User: The target is small ribosomal subunit protein eS6 from Euryarchaeota.

Target sequence: MTKIKLVISDKNTGRAYQIDTENVFLGLEIGKEFDGSKIGLKGYKLRVTGGSNKDGTPMRADLPGGDKKKVLFRKNGVGYKQKRKGERKRKMVCGRRVTGDTVQLNTVISQYGNIDIEEAVGKLKTE

Starting antibody Fv, with heavy (HC) and light (LC) chains each numbered sequentially: VH: QITLKESGPTLVKPTQTLTLTCTFSGFSMDDGDVIISWIRQPPGKALEWLALINAFDGELNNPSLKSRLTVTKDTSKNQVVLTMTNMDPVDTATYYCARLDRNLGLAYWGQGTLVTVSS VL: DIQMTQSPSSLSTSVGDRVTITCRASQGISNKLAWYQQKPGKAPKLLIYEASSLQSGVASRFSGSGSGTDFTFTISSLQPEDVATYFCQQVLGDRWTFGQGTKLEIK

Here is the predicted structure of the unmutated complex.
Amino acid sequence: MTKIKLVISDKNTGRAYQIDTENVFLGLEIGKEFDGSKIGLKGYKLRVTGGSNKDGTPMRADLPGGDKKKVLFRKNGVGYKQKRKGERKRKMVCGRRVTGDTVQLNTVISQYGNIDIEEAVGKLKTE
Amino acid sequence: QITLKESGPTLVKPTQTLTLTCTFSGFSMDDGDVIISWIRQPPGKALEWLALINAFDGELNNPSLKSRLTVTKDTSKNQVVLTMTNMDPVDTATYYCARLDRNLGLAYWGQGTLVTVSS
Amino acid sequence: DIQMTQSPSSLSTSVGDRVTITCRASQGISNKLAWYQQKPGKAPKLLIYEASSLQSGVASRFSGSGSGTDFTFTISSLQPEDVATYFCQQVLGDRWTFGQGTKLEIK
Repeated sequence: MTKIKLVISDKNTGRAYQIDTENVFLGLEIGKEFDGSKIGLKGYKLRVTGGSNKDGTPMRADLPGGDKKKVLFRKNGVGYKQKRKGERKRKMVCGRRVTGDTVQLNTVISQYGNIDIEEAVGKLKTE
Repeated sequence: QITLKESGPTLVKPTQTLTLTCTFSGFSMDDGDVIISWIRQPPGKALEWLALINAFDGELNNPSLKSRLTVTKDTSKNQVVLTMTNMDPVDTATYYCARLDRNLGLAYWGQGTLVTVSS
Repeated sequence: DIQMTQSPSSLSTSVGDRVTITCRASQGISNKLAWYQQKPGKAPKLLIYEASSLQSGVASRFSGSGSGTDFTFTISSLQPEDVATYFCQQVLGDRWTFGQGTKLEIK
């Protein structure tokens, strides 16, 4: 069974939660807000902030589509951390759109439901 | 029981816009795991994937056709609508809507509707 | 685009024979491949998903294998009702494509 790891960040507590779920998010893009009720998080809304594909290639908000590209980094950015000042490298990133190759989807809570997020996520894991 | 059915015109003139409706039952777009796809097949030829839309309004579109395609949904009517602009005789095909299985297979198909594009 | 090439384009064989159809992707697609059966005048029917997993309700004589670029679909013992055209489909990325199809007939 193909799964996607949904990462849910709670800005208020600094904590993050992970749920393994089916990839029902095909075609969503970074920045899109969606109704968490449809995945069992009643009252919650989540915003897509990023993700990664099977190879560990990160999604990048400024690249359209779902294709991978090598991008020249002159400074730190998504998928690249400089090891030395002034270092430049071409690194693989993928576009902002969720595809069948996406294995992790990062989100942040943009609207809270009535049930505490830790409890709500716990209920999904026991299903 | 899950069913899908395509409806719309069967004859379209070149340059016109085609609008097809997929009406389904046995599930709702409010179910969070619903993904509807459009596929076409010219007579005697291979299948061609056109587009999909999910319950969260996520869309994937065939890049070779995406300037001509729009997919929308009406959750209250259990409908997904395909709009395809600037039709040409090469677009003559049977058009299918189908529901994607969670494992990315097209598990449930409508019967298809033949659309002929000619003067 | 990821091109999917099926081989052979047509095949004629006898009831009870083992049938093998191959599908080659122009680039790696992991296991993101499905196989469909289509009978004349009918919509396709999903047989295999994720390269090797049998769809519910599909006969066990159908199987699939492979990953990356080379995929194989097998009918272990051909039955008369298996006369159809078979298609592979890749579902990687945002460019989903089907193979050209393999027409299977009985001698």

Expert: All structures and outcomes here come from computed predictions, not from measurements.

User: What does HC Asn54 to Thr do?

Expert: The variant is predicted to bind better and becomes the template for further changes. In CDR-H2, Asn54 hydrogen-bonds to the backbone of target Val24 and Leu26, whereas Thr rests against Leu26. Nearby, HC Phe56 loses target Leu28 and HC Glu59 loses its backbone bond to target Gly27. A compact, partly nonpolar side chain may suit the leucine well enough to outweigh these losses.

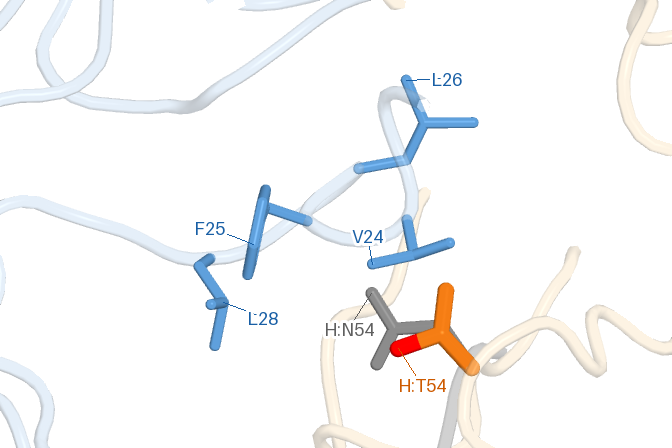
HC Asn54 to Thr, with the old side chain gray, the new one orange, and target Val24, Phe25, Leu26 and Leu28 blue. Here and below, any dashes link polar atoms that lie close in one sampled model; some don't hold up in repeat predictions, and the text doesn't count them.

User: What about LC Trp96 to Phe?

Expert: It is predicted to be tolerated, with no real gain, so the template keeps Trp. This CDR-L3 tryptophan lies against target Leu26, while the smaller Phe makes no lasting contact. That particular contact seems dispensable.

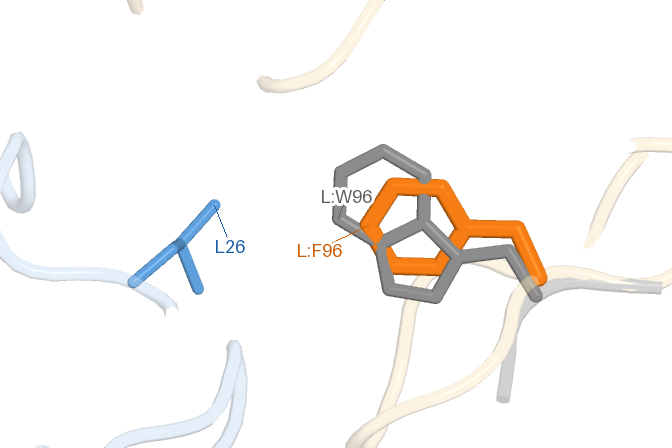
LC Trp96 to Phe beside target Leu26.

User: And HC Thr54 to Met?

Expert: The calculation strongly disfavors it. Thr sits against target Leu26, but with Met there is no reliable model of the complex. The longer side chain may not fit here, and Thr stays.

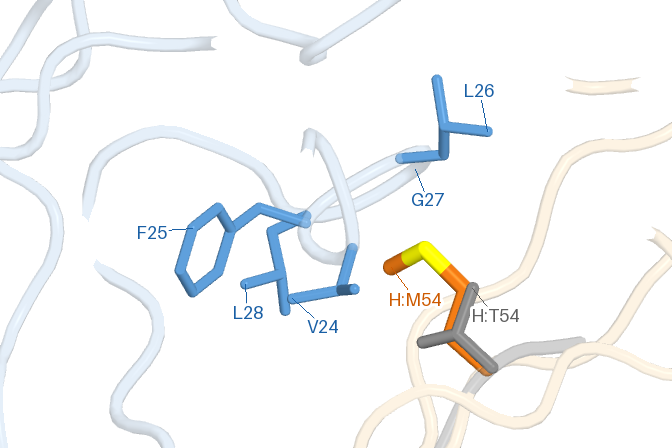
HC Thr54 to Met, overlaid on the template's pose, with target Val24 through Leu28.

User: How do HC Phe56 to Gln, LC Asn31 to Phe and LC Gly93 to Tyr fare together?

Expert: They are far inferior by the score. In the template, Phe56 of CDR-H2 nestles among target Val24, Phe34, Lys38 and Ile39. LC Asn31 has no stable contact, and LC Gly93 only grazes target Thr99 and Gly100. The variant cannot be placed with confidence. Taking a ring out of a largely hydrophobic patch is a plausible cause, though the bulky LC additions could contribute.

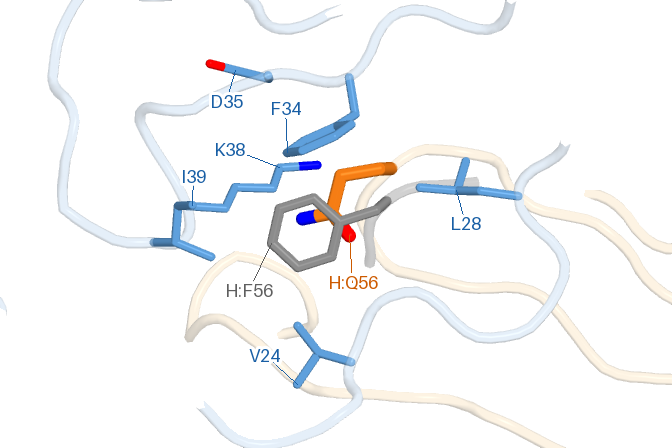
HC Phe56 to Gln, overlaid on the template's pose, near target Val24, Phe34, Lys38 and Ile39.

User: What happens with HC Gly58 to Ala?

Expert: The predicted effect is strongly negative. This CDR-H2 glycine skims target Leu26, Gly27 and Leu28, and Ala yields no dependable binding arrangement. There may be no room for a methyl group, or the loop may need a backbone shape that glycine adopts more easily.

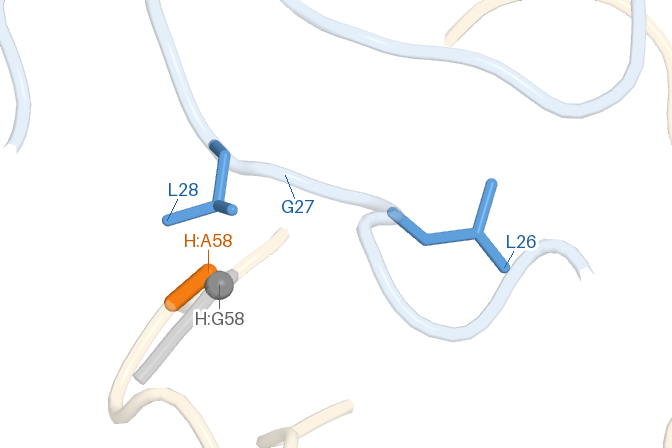
HC Gly58 to Ala with target Leu26, Gly27 and Leu28.

User: What about HC Gly32 to Ala with LC Ser30 to His?

Expert: The pair is favored by the calculation, and both enter the template. In CDR-H1, Gly32 only brushes target Val24 and Lys38, while Ala settles against Lys38. In CDR-L1, Ser30 has just a marginal contact with target Lys54 in the template; His lies against that lysine and hydrogen-bonds to target Asp55. Both seem to fill unused space, but their contributions cannot be separated.

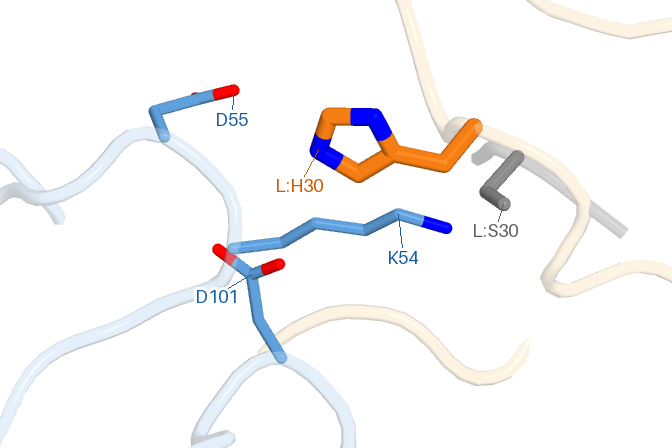
LC Ser30 to His near target Lys54, Asp55 and Asp101.

User: And LC Asp94 to Glu?

Expert: This variant is superior by the score and becomes the template. In CDR-L3, Asp forms a salt bridge with target Arg97 and a hydrogen bond to the backbone of target Gly66, close to the like charge of target Asp67. Glu retains all of this, adding contact with target Gly65 and a backbone hydrogen bond to Asp67. Its extra methylene probably lets the same charge sit more comfortably.

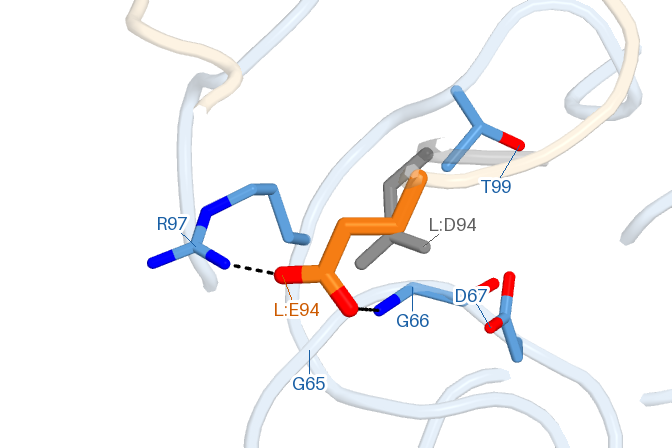
LC Asp94 to Glu among target Gly65, Gly66, Asp67, Arg97 and Thr99.

User: What comes of HC Ala32 to Pro with HC Glu59 to Arg?

Expert: The variant is predicted to bind worse, so neither is kept. Pro touches target Lys38 as Ala does. In this template, Glu59 of CDR-H2 again shares a backbone hydrogen bond with target Gly27, which Arg loses, and LC Glu50 also slips away from target Met1. A positive charge near target Arg97 may be unwelcome, or proline may strain CDR-H1.

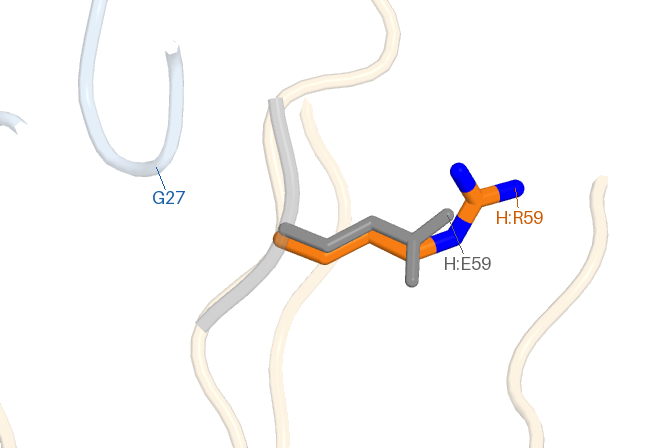
HC Glu59 to Arg beside target Gly27.

User: How about HC Leu52 to Ile, HC Arg102 to Pro and LC Glu94 to Arg?

Expert: Together they are predicted to be highly damaging. Ile52 preserves the contact with target Leu26, and Pro102 in CDR-H3 keeps target Glu22 while adding Met1. LC Arg94 forms salt bridges with target Asp67 and Asp101, but gives up the links to target Gly66 and Arg97. Contacts with target Thr2 and Lys54 disappear elsewhere. The new salt bridges apparently cannot compensate, though no single change can be blamed.

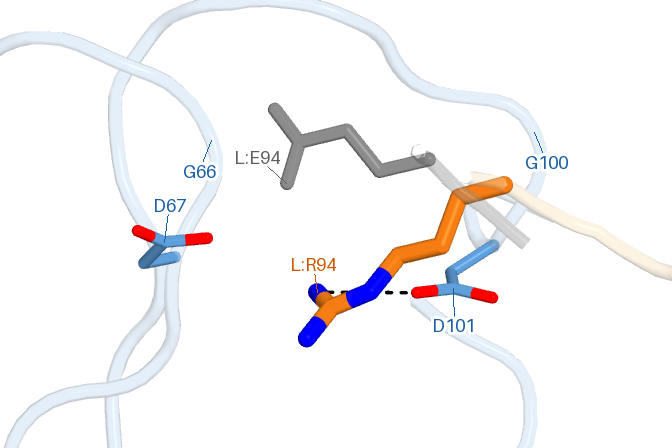
LC Glu94 to Arg, with the template overlaid on the new pose, near target Gly66, Asp67, Gly100 and Asp101.

User: And HC Asp57 to Asn, LC Glu50 to Tyr and LC Glu94 to Val?

Expert: Predicted binding is much worse. The antibody adopts a different pose. Glu50 in CDR-L2 hydrogen-bonds to target Met1 and Thr2, whereas Tyr bonds to target Glu22. LC Val94 holds none of the glutamate's contacts, and HC position 57 goes from no stable contact to grazing target Arg97. Losing polar anchors at separate sites may explain the shift.

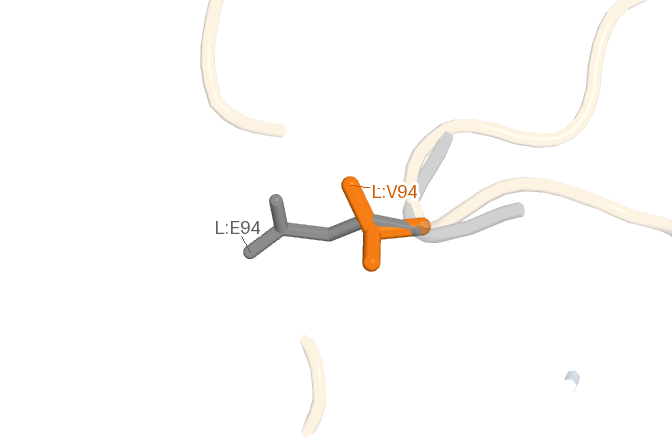
LC Glu94 to Val, with the template overlaid on the new pose and no target residue near enough to draw.

User: What does HC Leu60 to Val do?

Expert: Its predicted effect is negative, and Leu stays. This CDR-H2 leucine leans on target Gly27 and Arg97, which Val hardly reaches. The backbone bond from HC Glu59 to Gly27 also goes, as do contacts with target Thr2 and Asp101. Side-chain length appears to matter here.

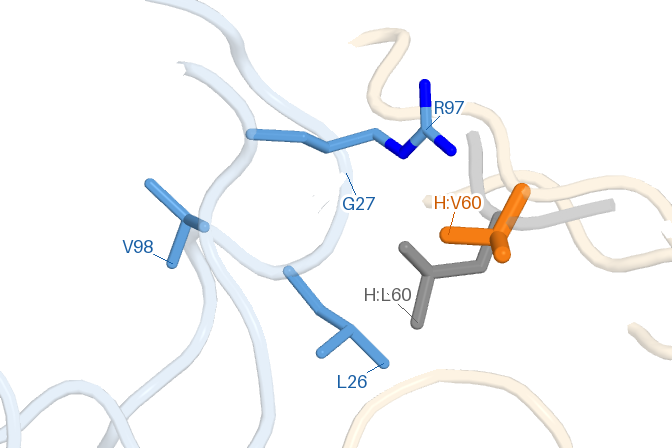
HC Leu60 to Val near target Leu26, Gly27, Arg97 and Val98.

User: What about HC Glu59 to Arg, HC Arg102 to Lys and LC Glu94 to Ile?

Expert: This set is heavily disfavored by the calculation. HC Arg59 loses the backbone bond to target Gly27, HC Lys102 retains little of the contact with target Glu22, and LC Ile94 engages neither target Arg97 nor the Gly66 loop. HC Ala55 also loses its backbone hydrogen bond to target Lys38. The cost probably reflects these combined losses.

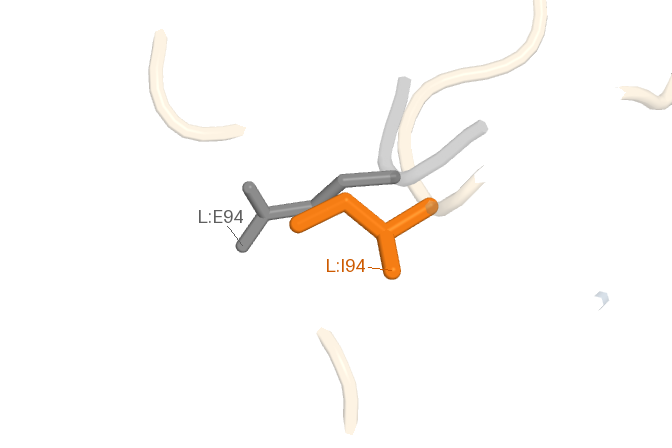
LC Glu94 to Ile, with the template overlaid on the new pose and no target residue within drawing range.

User: And HC Thr54 to Trp, HC Leu60 to Asn and LC Glu94 to Asn?

Expert: By the score, the variant is far inferior. The replaced residues contact target Leu26, Gly27, Arg97 and the Gly66 loop, and no trustworthy pose emerges without them. Crowding by Trp would fit the result for Met at HC position 54, but the other changes also disturb apparently sensitive sites.

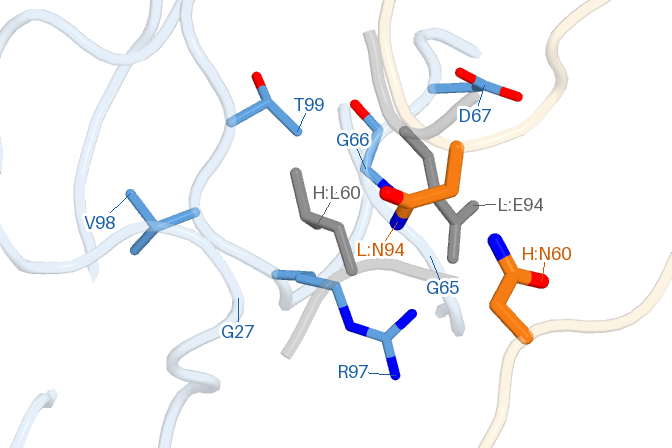
LC Glu94 to Asn and HC Leu60 to Asn near target Gly27, Gly66, Asp67 and Arg97.

User: How does LC Val91 to His fare?

Expert: The predicted effect is about neutral, so the template is unchanged. Either residue at this CDR-L3 position merely skirts target Gly100. HC Leu104 picks up a contact with target Leu26, without evident benefit.

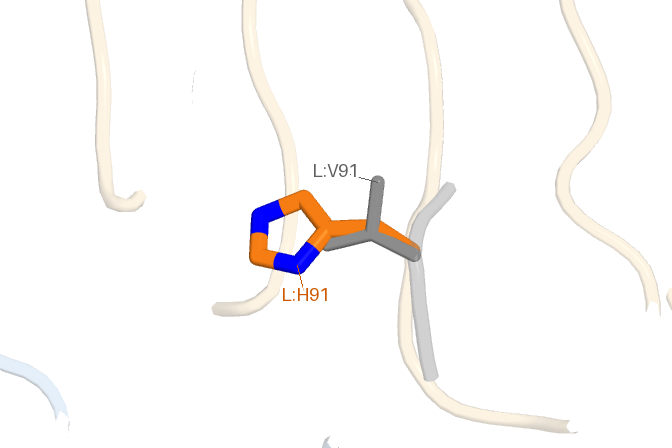
LC Val91 to His, with no target residue close enough to show.

User: What about HC Asn103 to Gly, HC Leu104 to Tyr and LC Val91 to Ile?

Expert: The combination is predicted to be advantageous, and all three join the template. In CDR-H3, Leu104 contacts only target Thr2. Tyr fits against target Met1, Thr2, Leu26 and Gly100, and hydrogen-bonds to Thr2 and to target Asn23, including its backbone. HC Gly103 remains marginal, like the Asn it replaces, and LC Ile91 has no persistent contact.

Target Met1 gains HC Ile35 and a backbone bond with HC Asp101, while losing a hydrogen bond from LC Glu50. The HC Glu59 bond to target Gly27 and the HC Arg102 contact with target Glu22 also go. Tyrosine, offering both a ring and a hydroxyl, is a plausible contributor, but no variant isolates it.

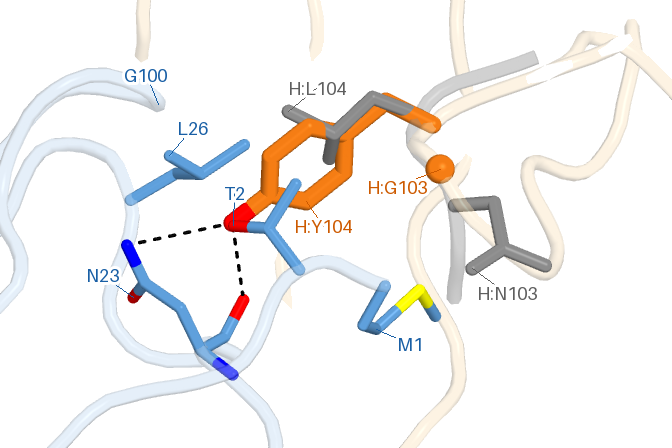
HC Leu104 to Tyr and HC Asn103 to Gly with target Met1, Thr2, Asn23, Leu26 and Gly100.

User: And HC Glu59 to Thr?

Expert: The two are roughly level by the score, and Glu stays. In this template, either residue has only glancing contact with target Leu26, Gly27 and Arg97, so there seems little to lose.

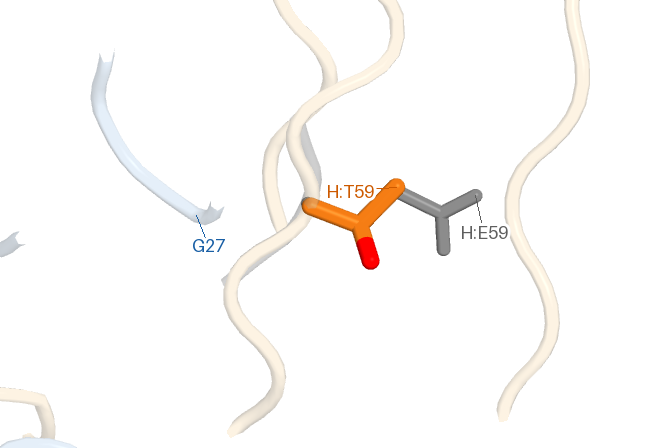
HC Glu59 to Thr beside target Gly27.

User: What happens with HC Phe56 to Tyr and HC Tyr104 to Val?

Expert: The variant is predicted to bind far worse and is set aside. Tyr56 keeps the phenylalanine's contacts and adds a hydrogen bond to the backbone of target Ile39. Val104 reaches only target Met1, losing the tyrosine's hydrogen bonds, and HC Ile35 and HC Asp101 let go of Met1. Despite new contacts with target Glu22, Thr2 and Gly100 elsewhere, the losses around position 104 seem the likelier cause, although a cost from Tyr56 cannot be excluded.

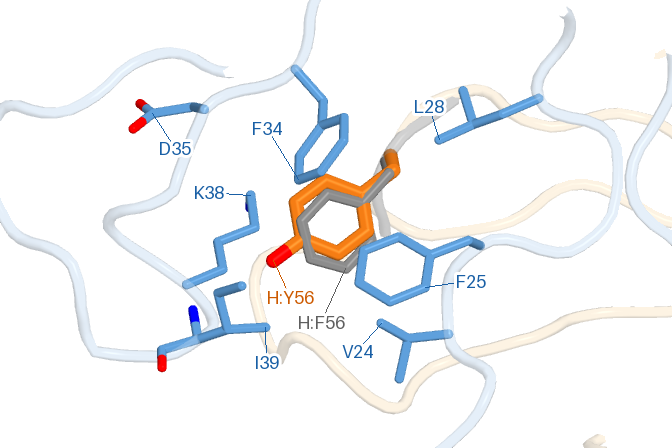
HC Phe56 to Tyr among target Val24, Phe25, Phe34, Lys38 and Ile39.

User: Which design is best overall?

Expert: It is the template carrying HC Gly32 to Ala, Asn54 to Thr, Asn103 to Gly and Leu104 to Tyr, with LC Ser30 to His, Val91 to Ile and Asp94 to Glu. It is far superior to the start by the score, and its interface is predicted with confidence.

Final sequence: VH: QITLKESGPTLVKPTQTLTLTCTFSGFSMDDADVIISWIRQPPGKALEWLALITAFDGELNNPSLKSRLTVTKDTSKNQVVLTMTNMDPVDTATYYCARLDRGYGLAYWGQGTLVTVSS VL: DIQMTQSPSSLSTSVGDRVTITCRASQGIHNKLAWYQQKPGKAPKLLIYEASSLQSGVASRFSGSGSGTDFTFTISSLQPEDVATYFCQQILGERWTFGQGTKLEIK

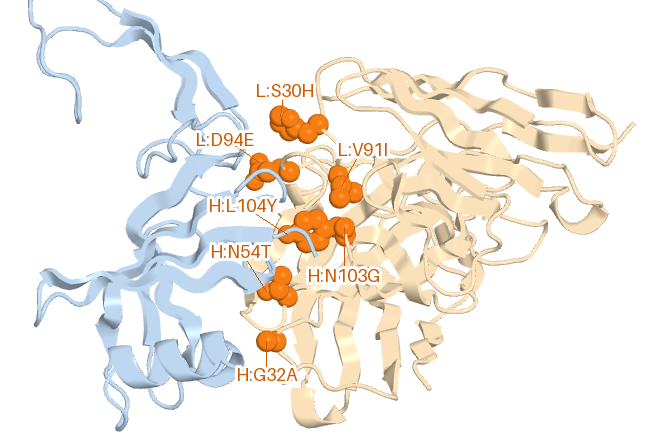
The whole final complex, with the target pale blue, the binder pale orange and side chains that differ from the start as orange spheres.

User: What does this target want from a binder?

Expert: The predictions favor a close fit of CDR-H2 around target Leu26 and Gly27, with compact Thr at HC 54, Gly at HC 58 and the reach of Leu at HC 60. At LC 94 they prefer Glu to Asp for pairing with target Arg97 and the Gly66 backbone.

On the less direct evidence of combined changes, they favor an aromatic ring at HC 56 against target Val24, Phe34 and Ile39, and Tyr at HC 104 between the target's N-terminus and Asn23. HC Ala32 and LC His30 are favored as a pair, each meeting a target lysine. There is some latitude at LC 91, LC 96 and HC 59.

The calculation disfavors bulk at HC 54, even a methyl at HC 58, and shortening HC 60. It also disfavors every combination that removes the acid from LC 94 or puts Arg at HC 59, even where new contacts appear.